# Nanobody substitutions against a RelE family toxin

The target is a type II toxin-antitoxin system RelE family toxin from Verrucomicrobiaceae.

Target sequence: MRSIVFHRRAAKYLSRMPRERAIQVRDALREVAGLANIADHPDIKPMSGNLTGWSRLRVGSYRAILTVIEIDNVLYVDALGPRGDIYKG

Starting nanobody, numbered sequentially along its chain: QVQLAETGGGLVQPGGARTLSCAASESNFRIWFMGWYRQAPGKPRELVAEISDDGSARYGDSLKGRFTISRDNAANTVNLQMNNLAPEDTALYYCNATIIEGGRLYEYWGQGTQVTVSS

Co-folded model of the target and the binder:
């Protein structure tokens, strides 16, 4: 399982979320971190344009922007927010 | 590093009750979630109950109504009250904690405490 590392803004968002929603995000991130290829997760979609190389993870009405840093075996979470506010794409 | 110490396991008769306790030692960190998982022989580990730092709790579907989790944030302890125990509740019960520190998610597990329900 990859280590999960948050950009400061994602960690801050997560710390302010209602705890029921934060649990759902944590559990979804753990599922993704356990995959050899994160594209196999049904709620992951690749991003395009200037965000090529990043993926978005759907968790209910929330989205996480993330990528894998293979050399460190890290799932890096760059942003977390509600649908519509997180990196339009 | 956080160490988790479980207490309260043992032998109990069907219909009986038991309280499990878990204390996190040497932690200056705000522990985000604490909870209990269990593993019966030949079965995968499953969620029993989990409680957040704000007191929000969730339970495994088969356990609702019989088990109650509570938490003392000042003492970094969590308690699991188990009522009306049945042989199906026989398992090794593990304490679990989740912390975010320095932008990294950490997960800690206790060594487990055995609960055995038999007459």
């Amino acid at each position: 399982m990859r280590s999960i590392v948050f950009h400061r803004r994602a960690a801050k968002y997560l710390s302010r979320m209602p705890r029921e929603r934060a649990i759902q995000v944590r559990d979804a991130l753990r599922e993704v971190a356990g995959l050899a290829n994160i594209a196999d997760h049904p709620d992951i979609k690749p991003m395009s344009g200037n965000l090529t190389g990043w993926s978005r993870l759907r968790v209910g009405s929330y989205r996480a922007i993330l990528t894998v840093i293979e050399i460190d075996n890290v799932l890096y979470v760059d942003a977390l927010g509600p649908r519509g506010d997180i990196y339009k794409g | 590093q956080v160490q988790l110490a479980e207490t309260g396991g043992g032998l109990v008769q069907p219909g009986g009750a038991r309280t499990l306790s878990c204390a996190a030692s040497e932690s200056n960190f705000r522990i985000w979630f604490m909870g209990w998982y269990r593993q019966a022989p030949g079965k995968p580990r499953e969620l029993v109950a989990e409680i957040s730092d704000d007191g929000s709790a969730r339970y495994g579907d088969s356990l609702k109504g019989r088990f109650t989790i509570s938490r003392d944030n000042a003492a970094n302890t969590v308690n699991l009250q188990m009522n009306n125990l049945a042989p199906e509740d026989t398992a090794l019960y593990y304490c679990n904690a989740t912390i975010i520190e320095g932008g990294r998610l950490y997960e800690y597990w206790g060594q487990g405490t055995q609960v055995t329900v038999s007459s």

Every structure here is a computed model, and every gain, loss or tie in binding is a prediction rather than a measurement.

## 1. E50Q and G103L

The parent, our best design so far, is the starting nanobody. Its Glu50, in CDR2, forms a salt bridge with target Arg26, and its Gly103, in CDR3, makes a backbone hydrogen bond with target Phe6. Is a candidate with E50Q and G103L a better predicted binder?

Prediction: No, a far poorer one, and the parent stays.

The candidate cannot be placed reliably on the target. Glutamine gives up the charge that pairs with the arginine, and leucine restricts a flexible backbone. Either could be responsible.

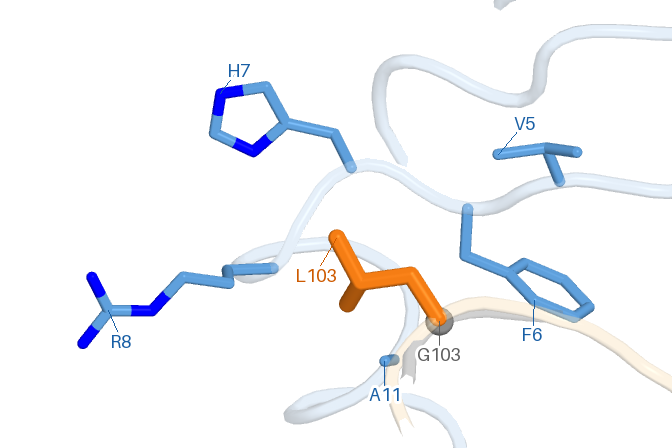
G103L near target Phe6, His7 and Arg8, with the old side chain gray, the new one orange and target residues blue. The close-ups each come from a single predicted structure, whose polar contacts are dashed; some don't hold up in repeat predictions, and the text doesn't count them.

## 2. S56Q

The binder's Ser56, in CDR2, only grazes target Arg19. Does S56Q help or hurt in the model?

Prediction: Neither, so we keep the serine.

The longer glutamine does rest against target Arg19. Perhaps this modest contact only repays the cost of holding a flexible, polar side chain still.

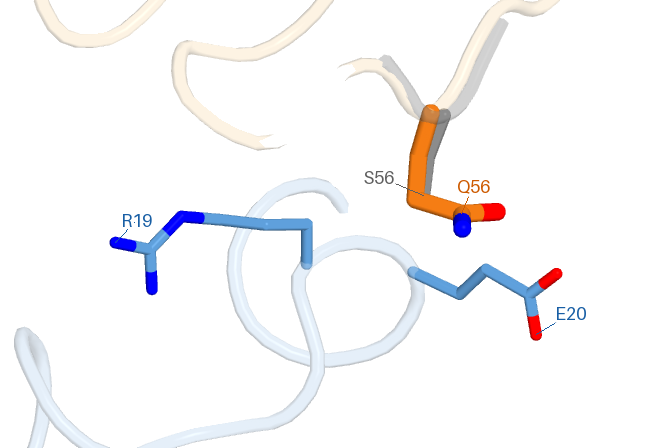
S56Q beside target Arg19 and Glu20.

## 3. F33Y

In CDR1, the binder's Phe33 lies against Arg19, Ile23 and Arg26 on a target helix. What happens to computed binding with F33Y?

Prediction: It likely falls sharply, and the substitution is dropped.

No dependable complex emerges. Tyrosine adds only a hydroxyl, which suggests a close fit here, with little room for an extra atom or no partner for a buried polar group.

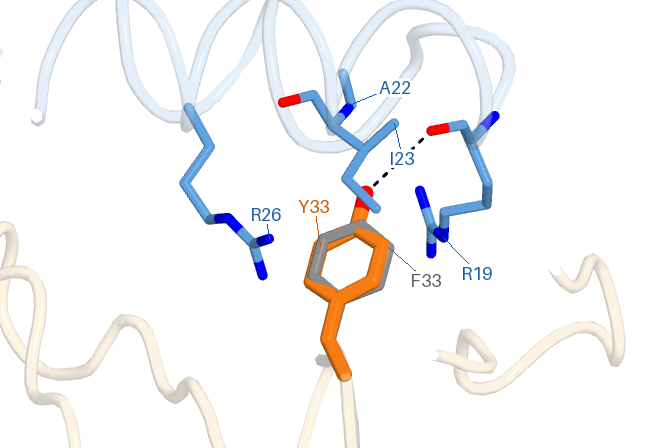
F33Y among target Arg19, Ala22, Ile23 and Arg26.

## 4. D54T

The binder's Asp54, in CDR2, touches target Arg19 without forming a salt bridge. What would you expect D54T to do to binding strength?

Prediction: Probably nothing, and the parent is retained.

Threonine keeps the contact with target Arg19. The negative charge seems dispensable here, at least when another small side chain fills the space.

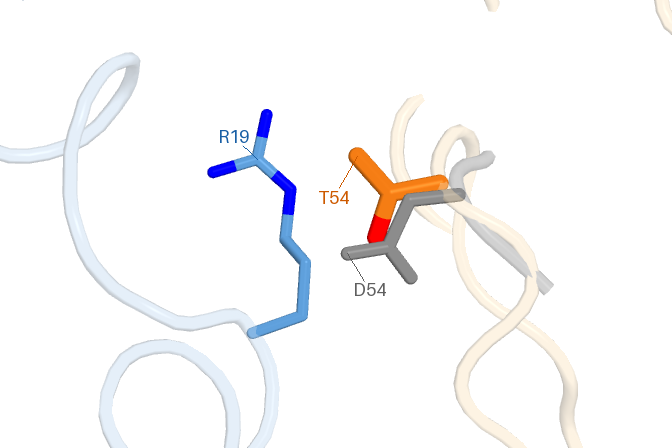
D54T next to target Arg19.

## 5. F33I and R104L

The binder's Phe33 covers target Arg19, Ile23 and Arg26. Its Arg104, in CDR3, hydrogen-bonds to Ser3 and leans on Val5 in a target strand. Is the F33I and R104L candidate a stronger predicted binder than the parent?

Prediction: No, much weaker. Neither substitution is kept.

The binding arrangement becomes uncertain. Isoleucine is hydrophobic but lacks the ring's flat face, and leucine has no side-chain hydrogen bond to offer. We cannot divide the blame.

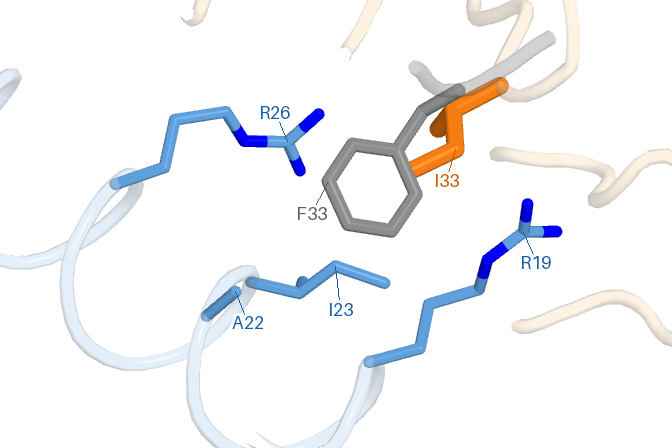
F33I facing target Arg19, Ala22, Ile23 and Arg26.

## 6. E50D

The binder's Glu50 pairs with target Arg26, and E50D shortens it by one carbon. Does this make a better binder in the model?

Prediction: No, the two are on par, and glutamate stays.

Asp50 preserves the salt bridge and also touches target Ile23. Elsewhere, binder Thr98 settles against target Arg26, and binder Leu105 against target Ile4, with no net benefit. Either acid appears able to reach the arginine.

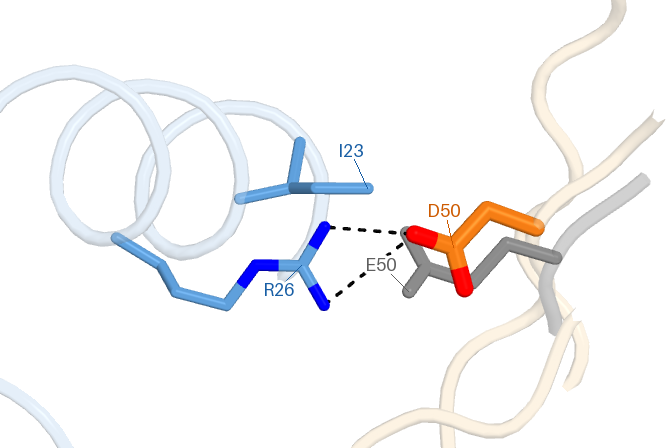
E50D with target Ile23 and Arg26.

## 7. S56F

We return to the binder's Ser56 and its glancing contact with target Arg19. Does S56F help or hurt predicted binding?

Prediction: It helps greatly, and this candidate becomes the parent.

Phe56 spreads across target Arg19, Glu20 and Ile23, while binder Leu105 trades its packing against target Phe6 for Ile4. Charged residues have hydrocarbon stems, and together with the isoleucine these probably offer a patch that a rigid ring covers better than serine or glutamine can.

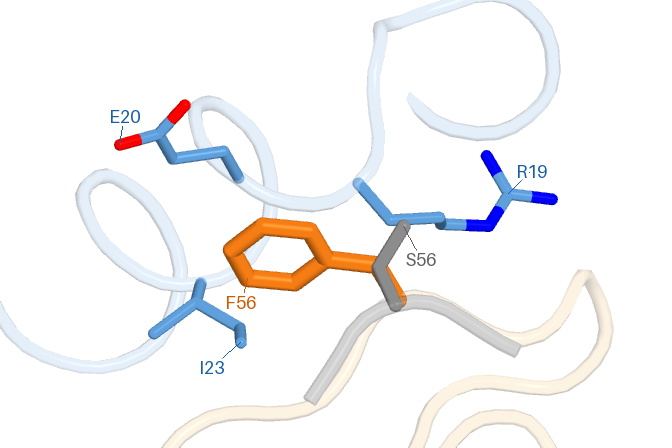
S56F against target Arg19, Glu20 and Ile23.

## 8. R104F and L105M

The binder's Arg104 contacts target Ser3 and Val5. Its neighbor Leu105 lies against target Ile4 and shares a backbone hydrogen bond with it. What happens to modelled binding with R104F and L105M?

Prediction: It likely goes down, so the S56F parent stands.

Phe104 still touches target Val5 but loses the hydrogen bond to Ser3. Met105 keeps the links to target Ile4 and reaches Phe6 and Arg26, and binder Thr98 also closes against that arginine. The missing hydrogen bond may outweigh the added packing, though neither substitution is isolated here.

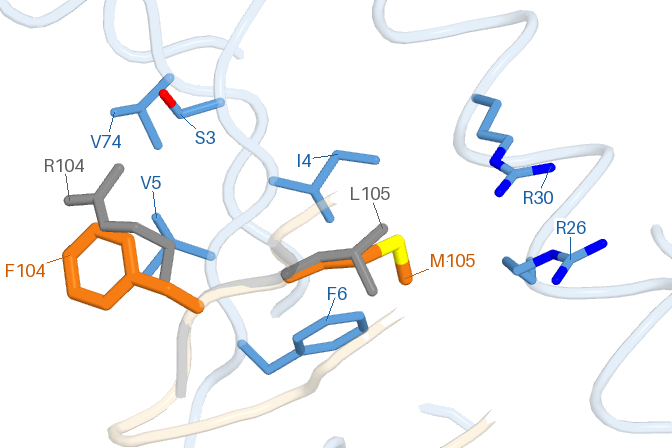
R104F and L105M near target Ser3, Ile4, Val5, Phe6 and Arg26.

## 9. W32K and R104F

The binder's Trp32, in CDR1, began the series against target Leu14, Arg19, Ala22 and Arg26, while its Arg104 meets target Ser3 and Val5. What should we expect W32K and R104F to do to binding?

Prediction: Probably weaken it severely. Both are discarded.

The model finds no convincing placement. Lysine puts a positive charge where a broad ring lay among arginines, and phenylalanine removes a hydrogen-bond donor. Both could contribute.

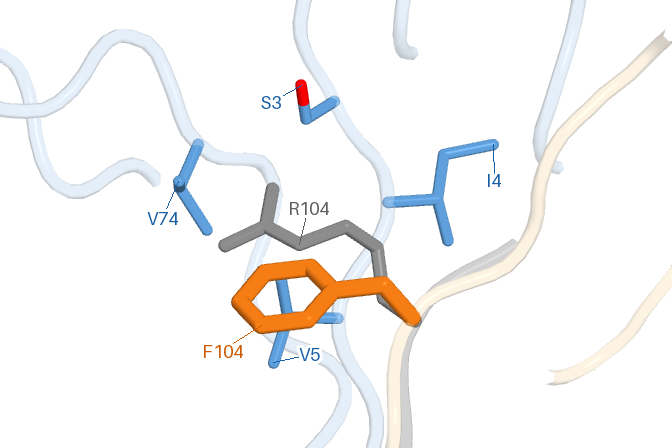
R104F laid onto the parent's pose, near target Ser3, Ile4, Val5 and Val74.

## 10. D54Y

The binder's Asp54 sits against target Arg19. Is the D54Y candidate predicted to bind more strongly than the parent?

Prediction: No, far more weakly, and aspartate remains.

There is no trustworthy complex to inspect. Since neutral threonine is tolerated here, the bulk of tyrosine is a likelier cause than the lost charge.

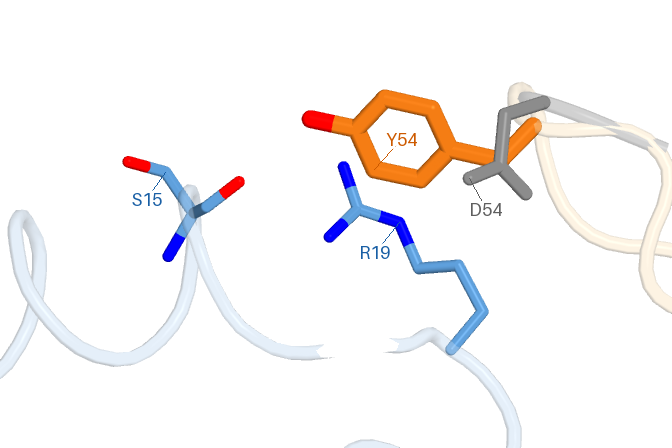
D54Y laid onto the parent's pose, near target Ser15 and Arg19.

## 11. F56K

The binder's Phe56 covers target Arg19, Glu20 and Ile23. Does F56K give a better predicted binder?

Prediction: No, a much poorer one. We keep the phenylalanine.

The candidate has no well-defined position on the target. Lysine could in principle pair with target Glu20, but it probably suffers more from losing the ring's coverage and bringing a positive charge near target Arg19.

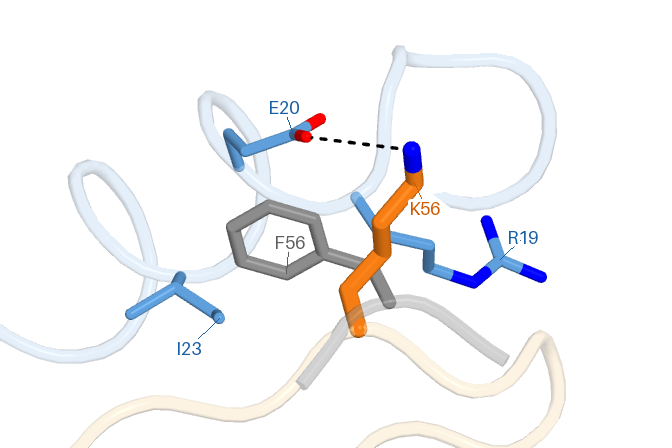
F56K beside target Arg19, Glu20 and Ile23.

## 12. D53S and L105M

In CDR2, the binder's Asp53 forms a salt bridge with target Arg19, and in CDR3 its Leu105 holds target Ile4 through backbone and side chain. Do D53S and L105M together help or hurt in the model?

Prediction: They hurt badly, and neither is carried forward.

Ser53 makes no lasting target contact, and binder Trp32 loses touch with target Arg19. Met105 again extends from target Ile4 to Phe6 and Arg26. The broken salt bridge is the natural suspect, although the pairing prevents a firm assignment.

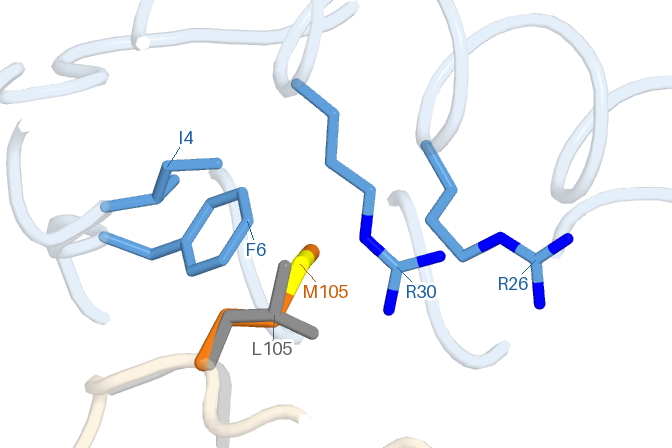
L105M with target Ile4, Phe6, Arg26 and Arg30.

## 13. G103M and E107I

The binder's Gly103 bonds to the backbone of target Phe6, and its Glu107, also in CDR3, forms a salt bridge with target Arg30. What happens to computed binding with G103M and E107I?

Prediction: It likely declines, leaving the parent in place.

Met103 keeps the backbone bond and touches target Arg8, so glycine is not required for that bond. Ile107 still touches target Arg30, but the salt bridge is gone, as is binder Thr98's hydrogen bond to that arginine. Binder Trp32 also exchanges target Arg26 for Ser15. Scattered new packing seems not to replace the lost polar contacts.

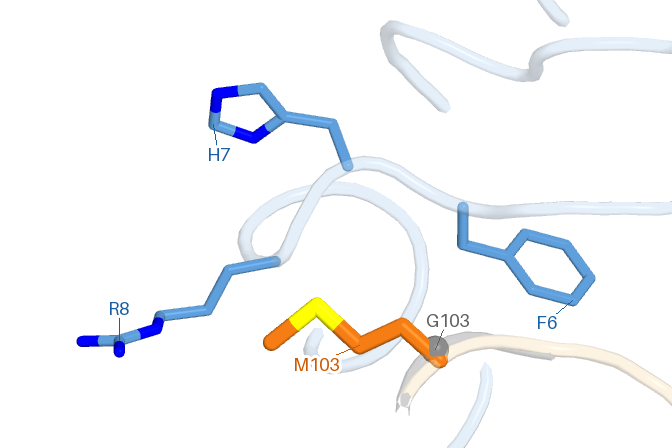
G103M alongside target Phe6, His7 and Arg8.

## 14. F29L and L105M

The binder's Phe29, in CDR1, has no persistent target contact, while its Leu105 engages target Ile4. What would you expect F29L and L105M to do to binding strength?

Prediction: Probably strengthen it. Both join S56F in the new parent.

Leu29 also stays clear of the target. Met105 keeps the backbone bond and lies against target Ile4, Phe6 and Arg26. Binder Phe33 gains target Ala22, and binder Thr98 nestles against target Arg26.

Flexible methionine may fill the space between strand and helix, and Leu29 may adjust CDR1 indirectly. But methionine makes the same contacts in candidates 8 and 12, which fare worse, so the credit belongs to the pair.

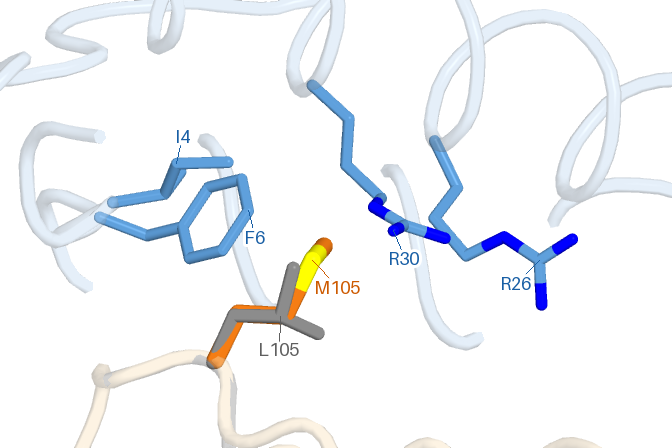
L105M among target Ile4, Phe6, Arg26 and Arg30.

## 15. E101R and R104F

The binder's Glu101, in CDR3, makes no regular contact with the target, whereas its Arg104 meets target Ser3 and Val5. Is the E101R and R104F candidate a stronger predicted binder than the parent?

Prediction: No, weaker, and we pass over both.

The nanobody shifts on the target. Arg101 finds no steady partner, and Phe104 moves to target His7 and Arg8. Binder Tyr37 and Asn96 gain hydrogen bonds to target Arg30, and binder Asp54 gains a salt bridge to target Arg19. However, binder Phe33 loses target Ala22 and Arg26, and binder Ser52 loses target Arg19. The new bonds apparently cannot make up for the disturbed fit.

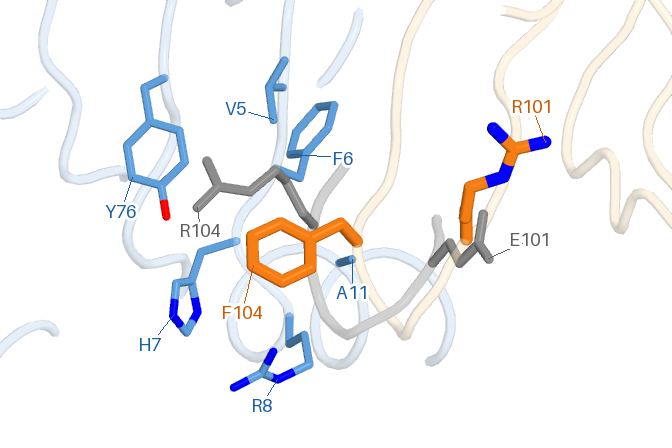
R104F and E101R, with the parent laid onto the new pose, near target Val5, Phe6, His7 and Arg8.

## 16. W32K and R104F in the current parent

Binder Trp32 now rests on target Leu14, and binder Arg104 still contacts target Ser3 and Val5. With Leu29 and Met105 present, do W32K and R104F make a better binder in the model?

Prediction: No, a far poorer one, so the parent is unchanged.

Once again no credible complex forms. The changed background does not rescue the pair, and this candidate cannot tell us which substitution does the harm.

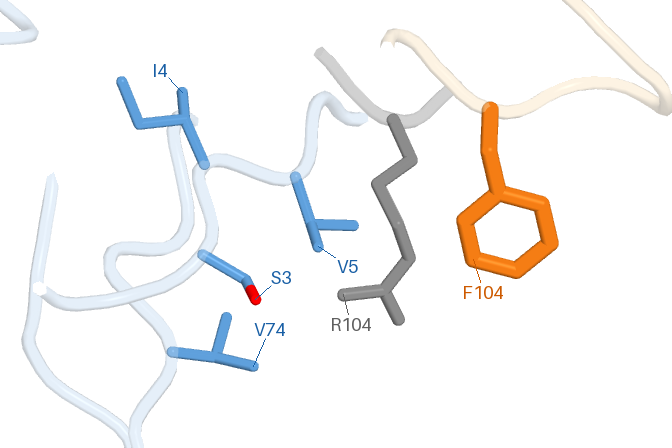
R104F laid onto the parent's pose, beside target Ser3, Ile4, Val5 and Val74.

## 17. R104F

Now only the binder's Arg104, the partner of target Ser3 and Val5, changes. Does R104F help or hurt predicted binding?

Prediction: It hurts greatly, and arginine stays.

Phe104 keeps the contact with target Val5 but cannot hydrogen-bond to Ser3. This site seems to need polar reach as well as packing, consistent with the decline in every candidate that replaces this arginine. The contacts do not explain why the loss is milder in candidates 8 and 15.

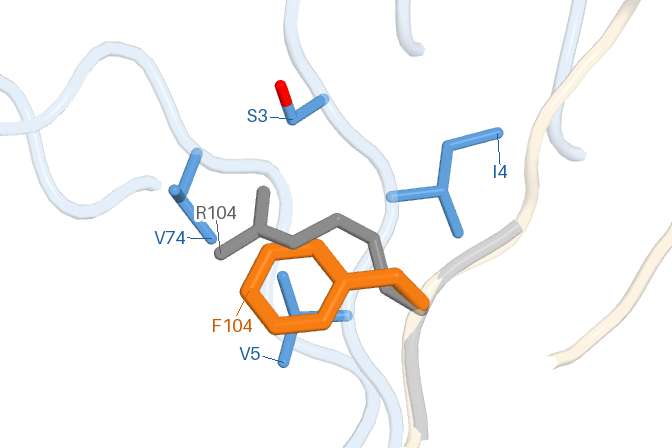
R104F by target Ser3, Ile4, Val5 and Val74.

## 18. W32K

The binder's Trp32 lies against target Leu14. What happens to modelled binding with W32K alone?

Prediction: It likely drops steeply, and tryptophan is retained.

Lys32 gives up target Leu14 and sits near the like charge of target Arg19, while binder Phe33 loses its contact with that arginine. Repulsion and lost hydrophobic packing probably act together. Each half of the pair in candidate 16 is therefore damaging by itself in the model.

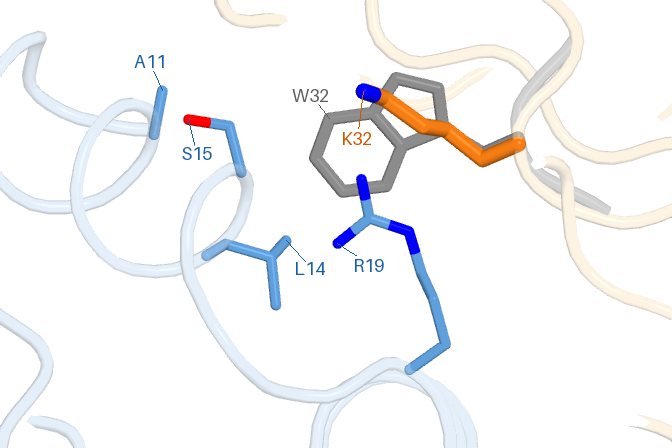
W32K near target Ala11, Leu14, Ser15 and Arg19.

## 19. D53S and D54N

The binder's Asp53 forms a salt bridge with target Arg19, and its Asp54 touches the same residue. What should we expect D53S and D54N to do to binding?

Prediction: Probably weaken it greatly. The parent holds.

The complex cannot be modelled with confidence. Both negative charges beside the arginine are gone. Because position 54 accepts threonine, and D53S also appears in candidate 12, we suspect the salt bridge, although D53S is never tested alone.

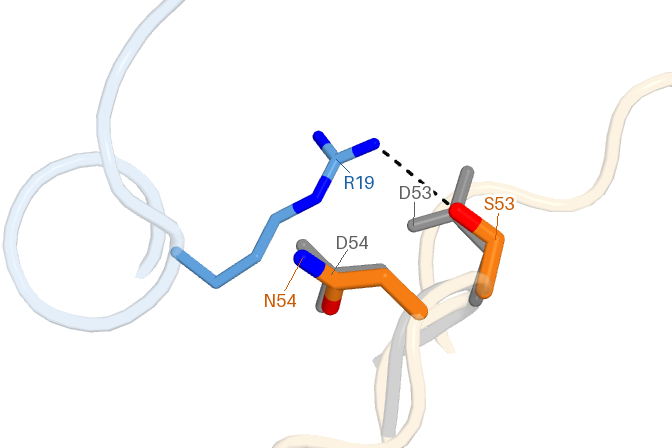
D53S and D54N beside target Arg19.

## What this target wants

The best design is candidate 14, carrying F29L, S56F and L105M. It has a confidently modelled interface and is predicted to bind far better than the starting nanobody.

Final sequence: QVQLAETGGGLVQPGGARTLSCAASESNLRIWFMGWYRQAPGKPRELVAEISDDGFARYGDSLKGRFTISRDNAANTVNLQMNNLAPEDTALYYCNATIIEGGRMYEYWGQGTQVTVSS

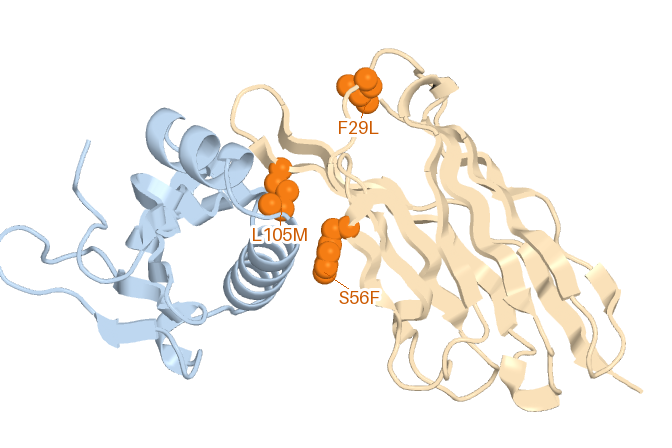
The final complex, with the target pale blue, the binder pale orange and side chains that differ from the start as orange spheres.

On the target's helical surface, the predictions favor aromatic binder residues: Trp32 against target Leu14, Phe33 across target Arg19, Ala22, Ile23 and Arg26, and Phe56 over target Arg19, Glu20 and Ile23. The ring at 56 is the clearest single gain.

They also favor acids facing the target's arginines. Binder Glu50, or aspartate in its place, pairs with target Arg26, binder Asp53 with target Arg19, and binder Glu107 with target Arg30. The evidence for needing these charges comes from paired substitutions. Binder Arg58 adds a salt bridge to target Asp27 that remains untested.

Along the target strand, the favored design keeps backbone hydrogen bonds from binder positions 103 and 105 to target Phe6 and Ile4, with binder Arg104 reaching target Ser3. Methionine at 105 is favored in combination with Leu29.

The predictions argue against lysine at binder positions 32 and 56, tyrosine at 33 or 54, and phenylalanine at 104. They favor a small side chain at 54, and they give little reward to extra contacts that come at the cost of an existing salt bridge or hydrogen bond.